Q: What are the two sequences?

A: The target is a DUF4440 domain-containing protein from Alphaproteobacteria: MAFEHHWKTERSFWLDGPEVCESHLAEAACMVFPAPVGILTGTAINESLAEAPRWSEVEFDEESETVSQDTVVLAYRATGQSGDDDPYTAYCSTTYVREGDAWKLLSHQQTPV

Q: And I have this starting antibody Fv, its heavy (HC) and light (LC) chains each numbered sequentially: VH: EVQLVQSGAEVKKPGESLKISCKGSGYTSTLYYLGWVRQMPGKGLEWMGDINPDNSAKYYSEKFKVQVTISADKSISTAYLQWSSLKASDTAMYYCARFNVVRGYEIDYWGQGTLVTVSS VL: DIVMTQTPLSLSVTPGQPASISCRSSQSVRPSFFGNYRHWYLQKPGQSPQLLIYEKSKRFEGVPDRFSGSGSGTDFTLKISRVEAEDVGVYYCMQSLGVTPTFGQGTKVEIK

Backbone model:
């Protein structure tokens, strides 16, 4: 239960598109993807996620949580599925910070397998 | 309507310099790269490189990396391809291409082409 | 560089009949978080190339539904369910995953 809402938010970033990202991003958030996309900040995050495909399924395994004060780091391996395509697998980390009563994504990084 | 409008055809001699241009219009997203694809007479398509016009990050094919320079001027939505010293083997059609880097990195729009002829 | 091998290199098709073009990559072209890196283009005589299929199977806007794409692993295929006269030209597959995007050598489609 302690981290269930963070994992639910994390799955939502994969499954539910850019509207969820808008409500959950910290102001100074950044995302780091493999080339050619690279580092996304500011409005580029929402613009890029609007162009991304919607995953029909995602599985997380090797989950771990790290907590320090108002910071939660999730680390996991994701396997995403979209239609009949080959699955996409990546090791991921996501940092959430507390802003008032909400947890906001501050950083996200993917390392494809 | 997305358009990529390239500068006109060029007839040059070996050793001369050249800079050709491609102006993009009809879109405002900063998540598209502009790049260049070569088609030699009677041949297929070759990616030469592209540029992120927002931060000027450039990516080159190893084949072309030392032969050409890719640049951009984001204030006028224009990308450039330039040679410091043309060779006869540079005779080709050069297409401007827009890459959707946040989707599949596909070329979704092409310019009309700039024919470069290099002969003595 | 990922080498893209198209077959056939030339295809002569009776109008109204189906056509199929295969493309094989020298290594797997896996999807990414943002999409699939396999695409098809048509270059009609005297024209610039145009996007037909992006991300393996998605038709670009304005492309007729007689065009379809499929595939997995190293193999992917463009199919035209009923070839029309306007479909004449050279078809190129492309991968964009590698450091260097690469094209297949092209398949010339003619009407006979």
């Amino acid at each position: 239960m302690a981290f269930e809402h963070h994992w639910k938010t994390e799955r939502s970033f994969w499954l539910d598109g850019p509207e969820v990202c808008e409500s959950h991003l910290a102001e100074a958030a950044c995302m780091v993807f493999p080339a050619p996309v690279g580092i996304l900040t500011g409005t580029a995050i929402n613009e890029s996620l609007a162009e991304a495909p919607r995953w029909s399924e995602v599985e997380f395994d090797e989950e771990s949580e790290t907590v320090s004060q108002d910071t939660v780091v999730l680390a996991y391996r994701a396997t995403g599925q979209s239609g009949d395509d080959d699955p996409y697998t990546a090791y991921c980390s996501t940092t959430y910070v507390r802003e008032g009563d909400a947890w906001k994504l501050l950083s996200h990084q993917q390392t494809p397998v | 309507e997305v358009q990529l409008v390239q500068s006109g055809a060029e007839v040059k001699k070996p050793g001369e310099s050249l800079k050709i241009s491609c102006k993009g219009s009809g879109y405002t997203s900063t998540l598209y790269y502009l790049g260049w694809v070569r088609q030699m007479p009677g041949k297929g398509l070759e990616w030469m490189g592209d540029i992120n016009p927002d931060n000027s990050a450039k990516y080159y094919s190893e084949k072309f990396k030392v032969q050409v320079t890719i640049s951009a001027d984001k204030s006028i939505s224009t990308a450039y391809l330039q040679w410091s010293s043309l060779k006869a083997s540079d005779t080709a059609m050069y297409y401007c291409a827009r890459f959707n880097v946040v989707r599949g990195y596909e070329i979704d729009y092409w310019g009309q082409g700039t024919l470069v002829t290099v002969s003595s | 560089d990922i080498v893209m091998t198209q077959t056939p290199l030339s295809l002569s098709v009776t109008p109204g009949q189906p056509a199929s073009i295969s493309c094989r990559s020298s290594q797997s072209v896996r999807p990414s978080f943002f999409g699939n890196y396999r695409h098809w283009y048509l270059q009609k005589p005297g024209q610039s190339p145009q996007l037909l299929i992006y991300e393996k199977s998605k038709r670009f806007e304005g492309v007729p539904d007689r065009f379809s794409g499929s595939g997995s692993g190293t193999d992917f295929t463009l199919k035209i369910s009923r070839v029309e006269a306007e479909d004449v030209g050279v078809y190129y597959c492309m991968q964009s995953l590698g450091v260097t995007p690469t094209f297949g050598q092209g398949t010339k489609v003619e009407i006979k």

Where does it sit?

A: Across the target's loop around P36, a helical stretch bearing E47, S48 and E51, an aromatic pocket around W55, and the acidic loop D84 to D86. All structures and binding effects here are computed predictions, not laboratory measurements.

Q: What does HC L31N do?

A: The leucine rests against target E47. This mutant probably ranks worse, so the start remains the reference, the best design so far. Asparagine hydrogen-bonds to target S48, which may not repay the lost nonpolar packing.

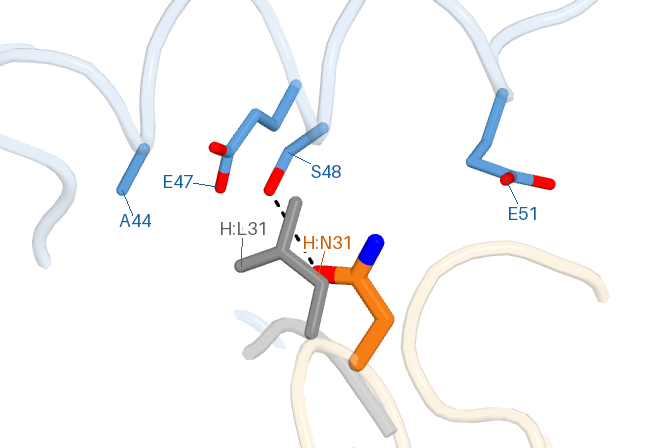
HC L31N beside target E47 and S48, with the old side chain gray, the new one orange and target residues blue. Each close-up shows one of several predicted models, with close polar atoms joined by dashes; the text goes by what most predictions agree on, which may be fewer bonds.

Q: And HC L31H with LC F33G?

A: HC L31 touches target E47, while LC F33 fills the pocket of target W14, F33, L49, A52, W55, Y88 and Q110. Computed binding goes down sharply, and no reliable pose emerges. Emptying the pocket is the likely cause, though the histidine may contribute.

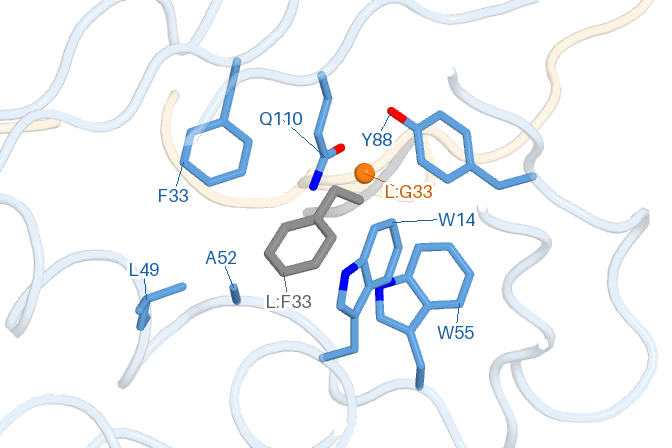
LC F33G among target W14, F33, W55 and Y88.

Q: What about HC Y105R with LC Y37I?

A: HC Y105 lies against target P36, which LC Y37 only grazes. The pair ranks better and becomes the reference. Arginine keeps that contact, isoleucine has no stable partner, and HC Y59 now meets the same proline. Positive charge may suit this acidic site, but neither mutation is tested alone.

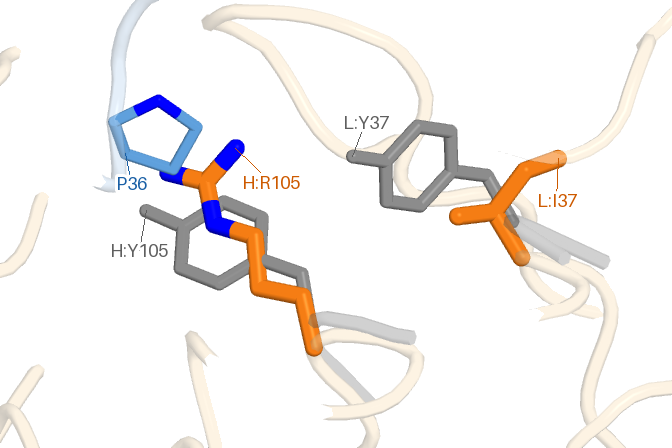
HC Y105R and LC Y37I near target P36.

Q: How does HC Y33F fare?

A: The tyrosine hydrogen-bonds to the backbone of target P36. Computed binding is about unchanged, and the reference stays. Phenylalanine leans on that proline instead, suggesting the bond is dispensable.

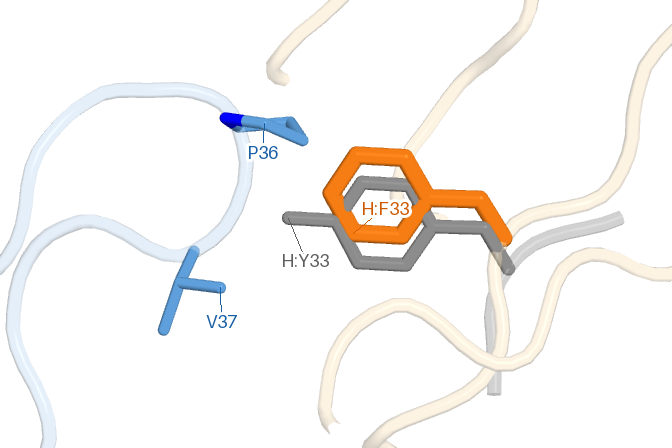
HC Y33F with target P36 and V37.

Q: And HC V101L?

A: The valine only just reaches target V37. Leucine is predicted to strengthen binding and is kept. It packs against that residue, probably because its extra length closes a hydrophobic gap. HC R103 also gains contact with target E51, and LC V99 with target A35, while HC Y33 loses its hydrogen bond.

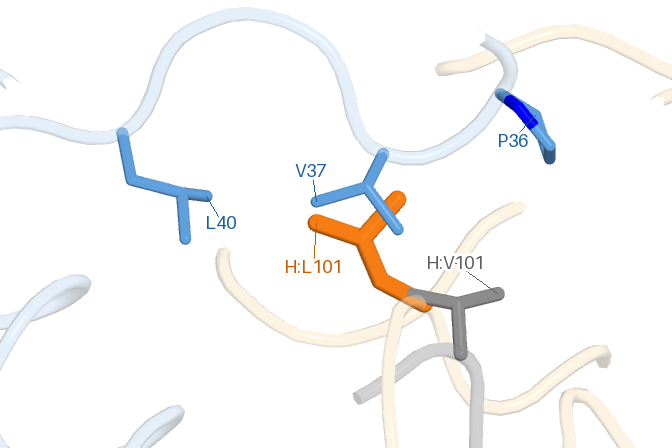
HC V101L beside target P36, V37 and L40.

Q: What follows from HC L31V with HC E106P?

A: HC L31 sits against target E47; HC E106 has no lasting contact. Computed binding goes up, and both mutations carry forward. Valine skims target E47 and S48, and proline stays unengaged. HC Y33 regains its bond, and HC R103 trades its salt bridge to target E51 for packing on A52 and P53. HC V102 lets go of target V37, and LC F33 of target L49. Stiffening the loop or removing a negative charge might help, but the credit cannot be divided.

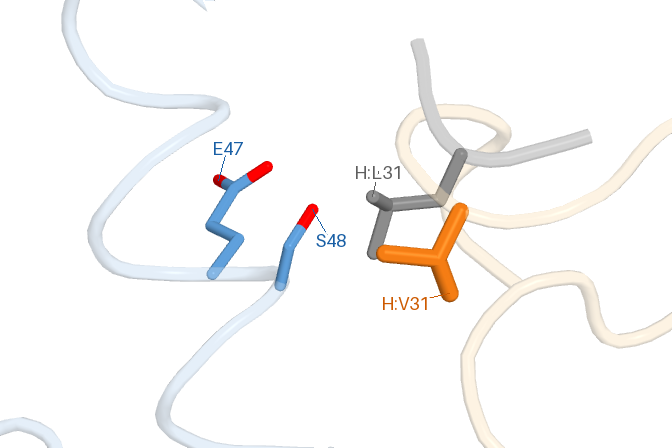
HC L31V with target E47 and S48.

Q: What about HC Y33L together with LC R30L, I37N and P101V?

A: Of the old residues, only HC Y33 holds the target steadily, through the P36 backbone. This mutant is predicted to bind more tightly and is the new reference. LC L30 settles against target D86, while the other three make no consistent contact. That packing may help, but the contacts do not fully explain the gain.

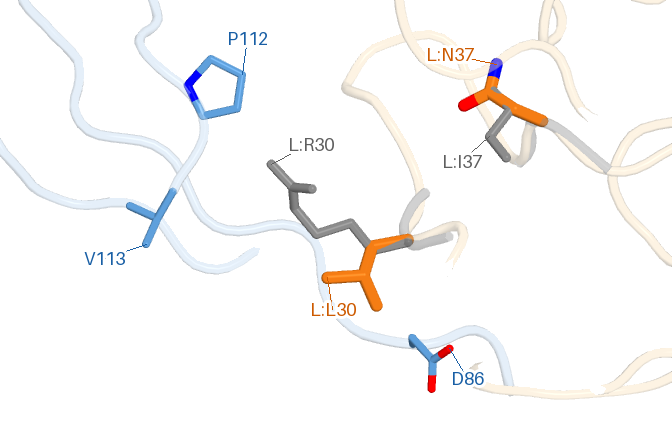
LC R30L and I37N with target D86, P112 and V113.

Q: And LC S32Y with LC F34Y?

A: The serine brushes target W55 and Y88; the phenylalanine nestles among target F33, V37, S48 and A52. The mutant ranks worse. LC Y32 merely grazes target W55, and LC Y34 keeps only target V37 and A52. LC F33 loses target W14 and Q110, and LC G73 its bond to target D86. Despite some new contacts elsewhere, the added bulk seems to unseat the loop.

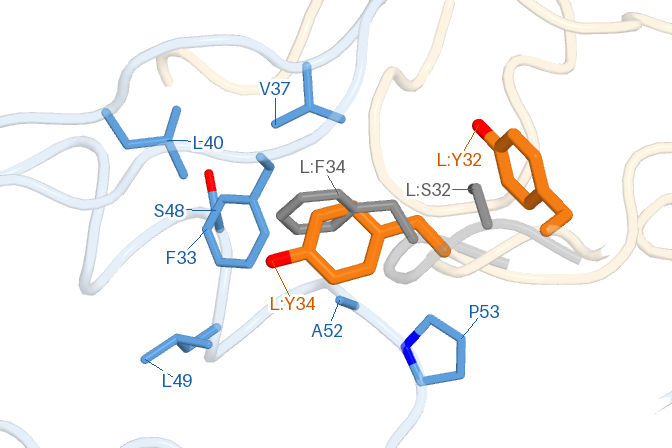
LC S32Y and F34Y with target F33, V37, S48 and A52.

Q: What if LC F34Y comes with HC Y32K?

A: LC F34 has those same partners, and HC Y32 lightly touches target E51. Computed binding goes down steeply. Yet lysine forms a salt bridge with E51, and the new tyrosine keeps the packing and hydrogen-bonds to target S48. HC V31 loses target E47, and LC K56 its salt bridge to target D84. Burying polar groups may cost more than these bonds return.

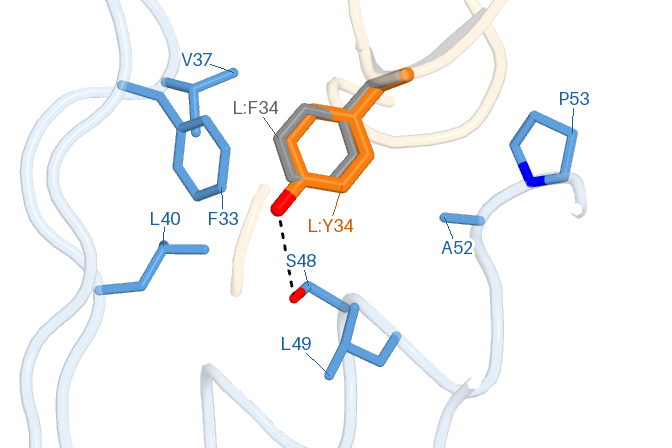
LC F34Y among target F33, V37, S48 and A52.

Q: How about HC Y59M with HC R105W?

A: The tyrosine covers target A35 and P36, and the arginine also meets P36. The pair is predicted to weaken binding greatly. Both replacements still touch the proline, but neither methionine nor LC V99 holds target A35. LC N36 and K56 also lose contacts with the acidic loop. The missing ring, the missing charge or tryptophan's bulk could be responsible.

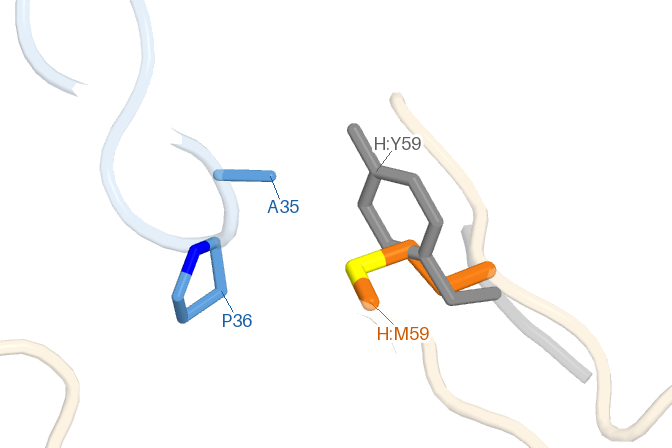
HC Y59M beside target A35 and P36.

Q: And HC Y59L with LC F34I?

A: HC Y59 contacts target A35 and P36; LC F34 contacts target F33, V37, S48 and A52. This mutant ranks far worse. The pose shifts, leaving leucine on target P36 and isoleucine on P36 and V37, and LC contacts with target Q110, D85 and D86 drop away. Branched side chains seem poor substitutes for one or both flat rings.

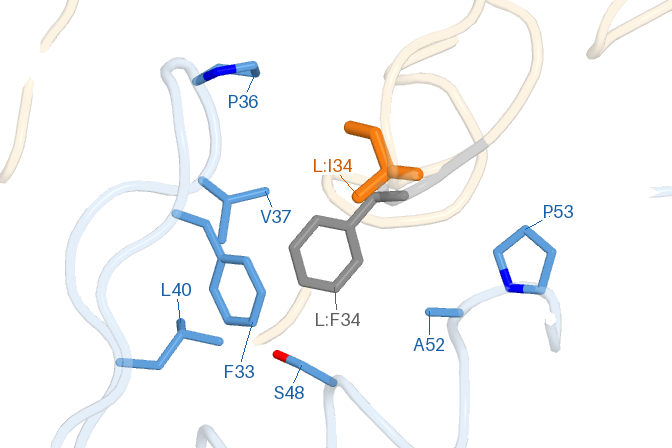
LC F34I with target F33, P36, V37 and A52.

Q: What do HC R105D and LC G35L do together?

A: The arginine lies on target P36, and the glycine sits just within reach of target P53. Predicted binding is far weaker, with no dependable placement of the antibody. Aspartate may be repelled by the acidic surface, and leucine may not fit where glycine does.

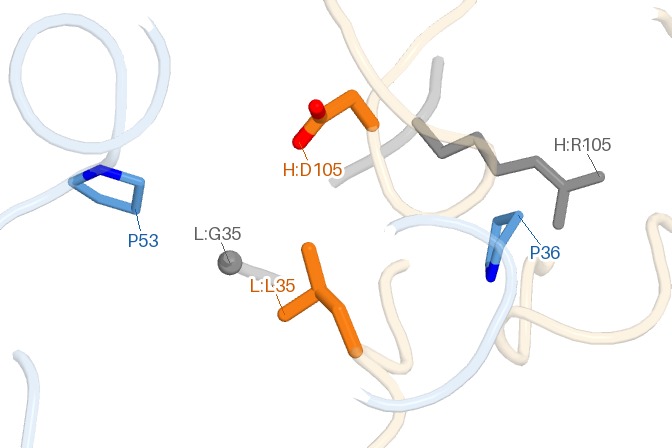
HC R105D and LC G35L laid onto the reference pose, near target P36 and P53.

Q: And HC T30N with HC N100R?

A: The threonine packs against target A44 and E47 and hydrogen-bonds to E47; HC N100 bonds to target E51. Computed binding goes down. HC N30 only skims target T43, A44 and E47. HC R100 and R103 both form salt bridges with target E51, but R103 gives up its bond to that residue's backbone and its packing on target A52 and P53. Close fit may matter more here than charge pairing.

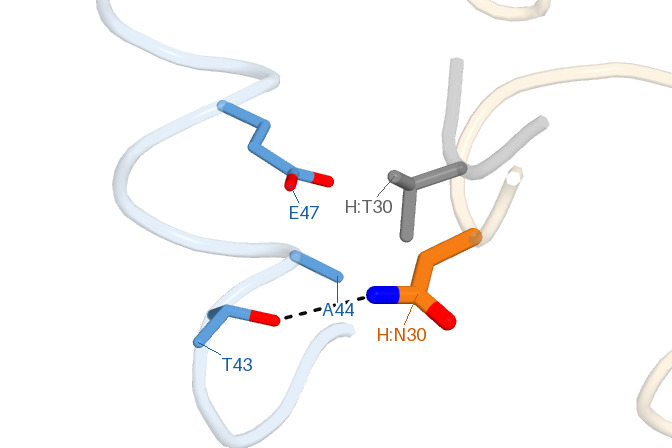
HC T30N beside target T43, A44 and E47.

Q: What about HC V31L and N100P with LC G98E and V101P?

A: HC V31 rests on target E47 and S48, and HC N100 bonds to target E51. LC G98 grazes target A35 and P36, while LC V101 has no regular partner. The combination ranks worse. Leucine meets target A44 and E47, and the other replacements hold nothing steadily. HC L33 gains target P36, but hydrogen bonds from HC positions 30, 100 and 103 disappear, plausibly loosening the hold on the helix.

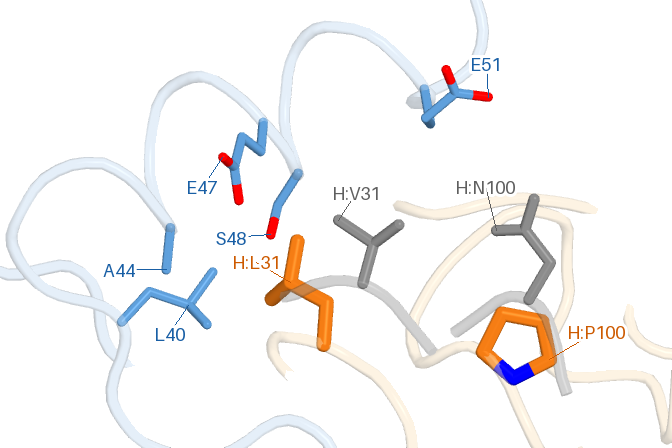
HC V31L and N100P with target A44, E47, S48 and E51.

Q: How does HC R103I with LC N36P fare?

A: The arginine runs along target E51, A52 and P53, bonding to the E51 backbone; the asparagine hydrogen-bonds to target D85. This mutant is predicted to bind much more weakly. Isoleucine retains only packing on E51, proline hardly reaches D85, and HC V31 loses target E47 and S48. Giving up hydrogen bonds in separate parts of the site is a likely reason.

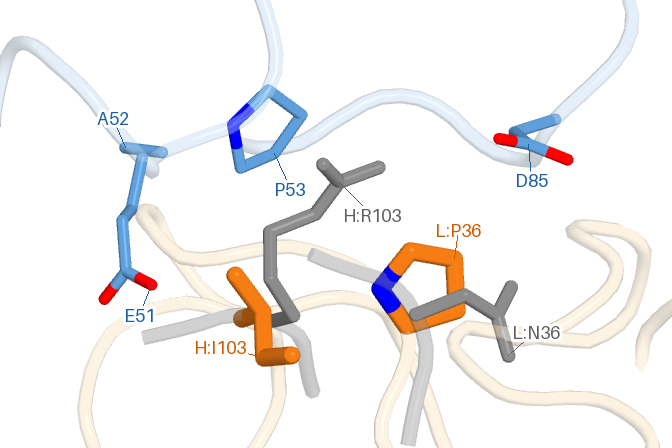
HC R103I and LC N36P with target E51, A52, P53 and D85.

Q: And LC F33Y?

A: The phenylalanine sits among target W14, F33, L49, W55, Y88 and Q110. Computed binding holds roughly level, so the reference stands. Tyrosine keeps all those partners except L49, suggesting the pocket tolerates a hydroxyl on the ring.

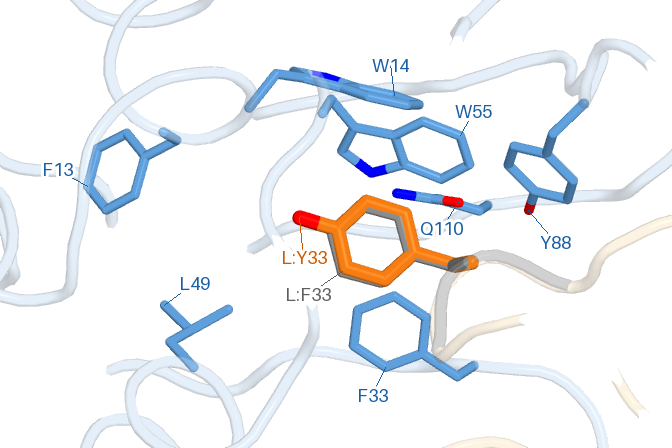
LC F33Y among target W14, F33, W55, Y88 and Q110.

Q: What about HC Y32L with LC G35A?

A: The tyrosine brushes target E51, and the glycine target P53. The pair ranks far worse. Leucine has no persistent contact, alanine presses on P53, HC V31 loses target E47, and LC V99 loses target A35. The LC loop may need glycine's size or flexibility, though these modest contact changes leave the size of the drop unexplained.

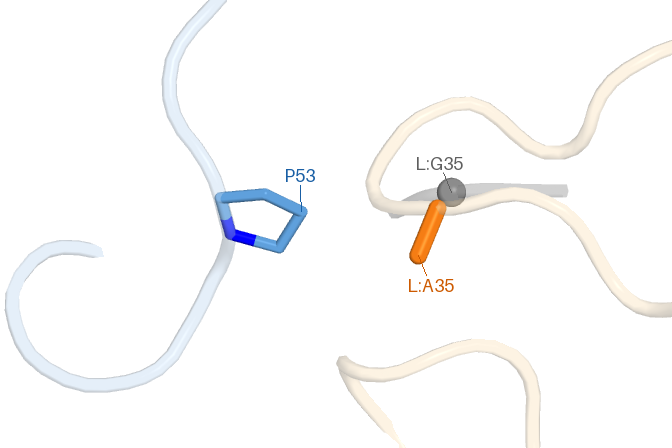
LC G35A beside target P53.

Q: Which design is best overall?

A: The one carrying HC L31V, Y33L, V101L, Y105R and E106P, with LC R30L, Y37N (by way of isoleucine) and P101V. It ranks far better than the start, and its interface is predicted with confidence: VH: EVQLVQSGAEVKKPGESLKISCKGSGYTSTVYLLGWVRQMPGKGLEWMGDINPDNSAKYYSEKFKVQVTISADKSISTAYLQWSSLKASDTAMYYCARFNLVRGRPIDYWGQGTLVTVSS VL: DIVMTQTPLSLSVTPGQPASISCRSSQSVLPSFFGNNRHWYLQKPGQSPQLLIYEKSKRFEGVPDRFSGSGSGTDFTLKISRVEAEDVGVYYCMQSLGVTVTFGQGTKVEIK

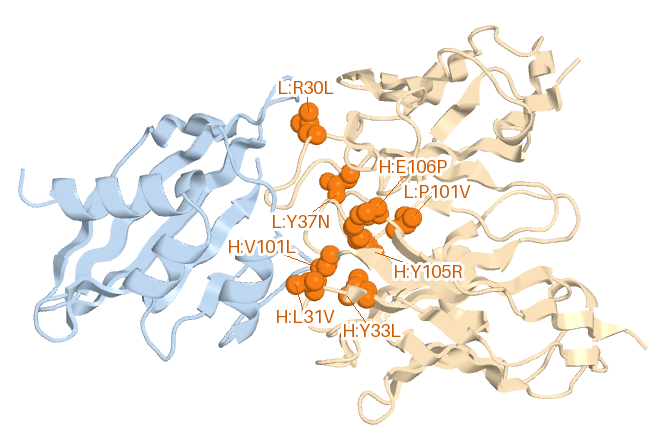
The final complex, with the target pale blue, the binder pale orange and side chains that differ from the start as orange spheres.

Q: So what does this target want from a binder?

A: The predictions favor an aromatic anchor: phenylalanine or tyrosine at LC 33 in the pocket, followed by LC F34 and G35. On target A35 to V37, they favor packing from HC Y59, HC R105 and LC V99, and leucine over valine at HC 101, the only gain traced to a single mutation.

Along target A44 to P53, they favor compact HC V31 and V102, with hydrogen bonds from HC T30, N100 and R103. The acidic loop takes packing from LC L30 and P31, hydrogen bonds from LC N36 and the G73 backbone, and positive charge from LC K56.

They disfavor removing the rings at LC 33, LC 34 or HC 59, adding a hydroxyl at LC 34, enlarging LC G35, and trading fitted hydrogen bonds for salt bridges. Those cautions come from combined mutations, so each position's share remains an inference.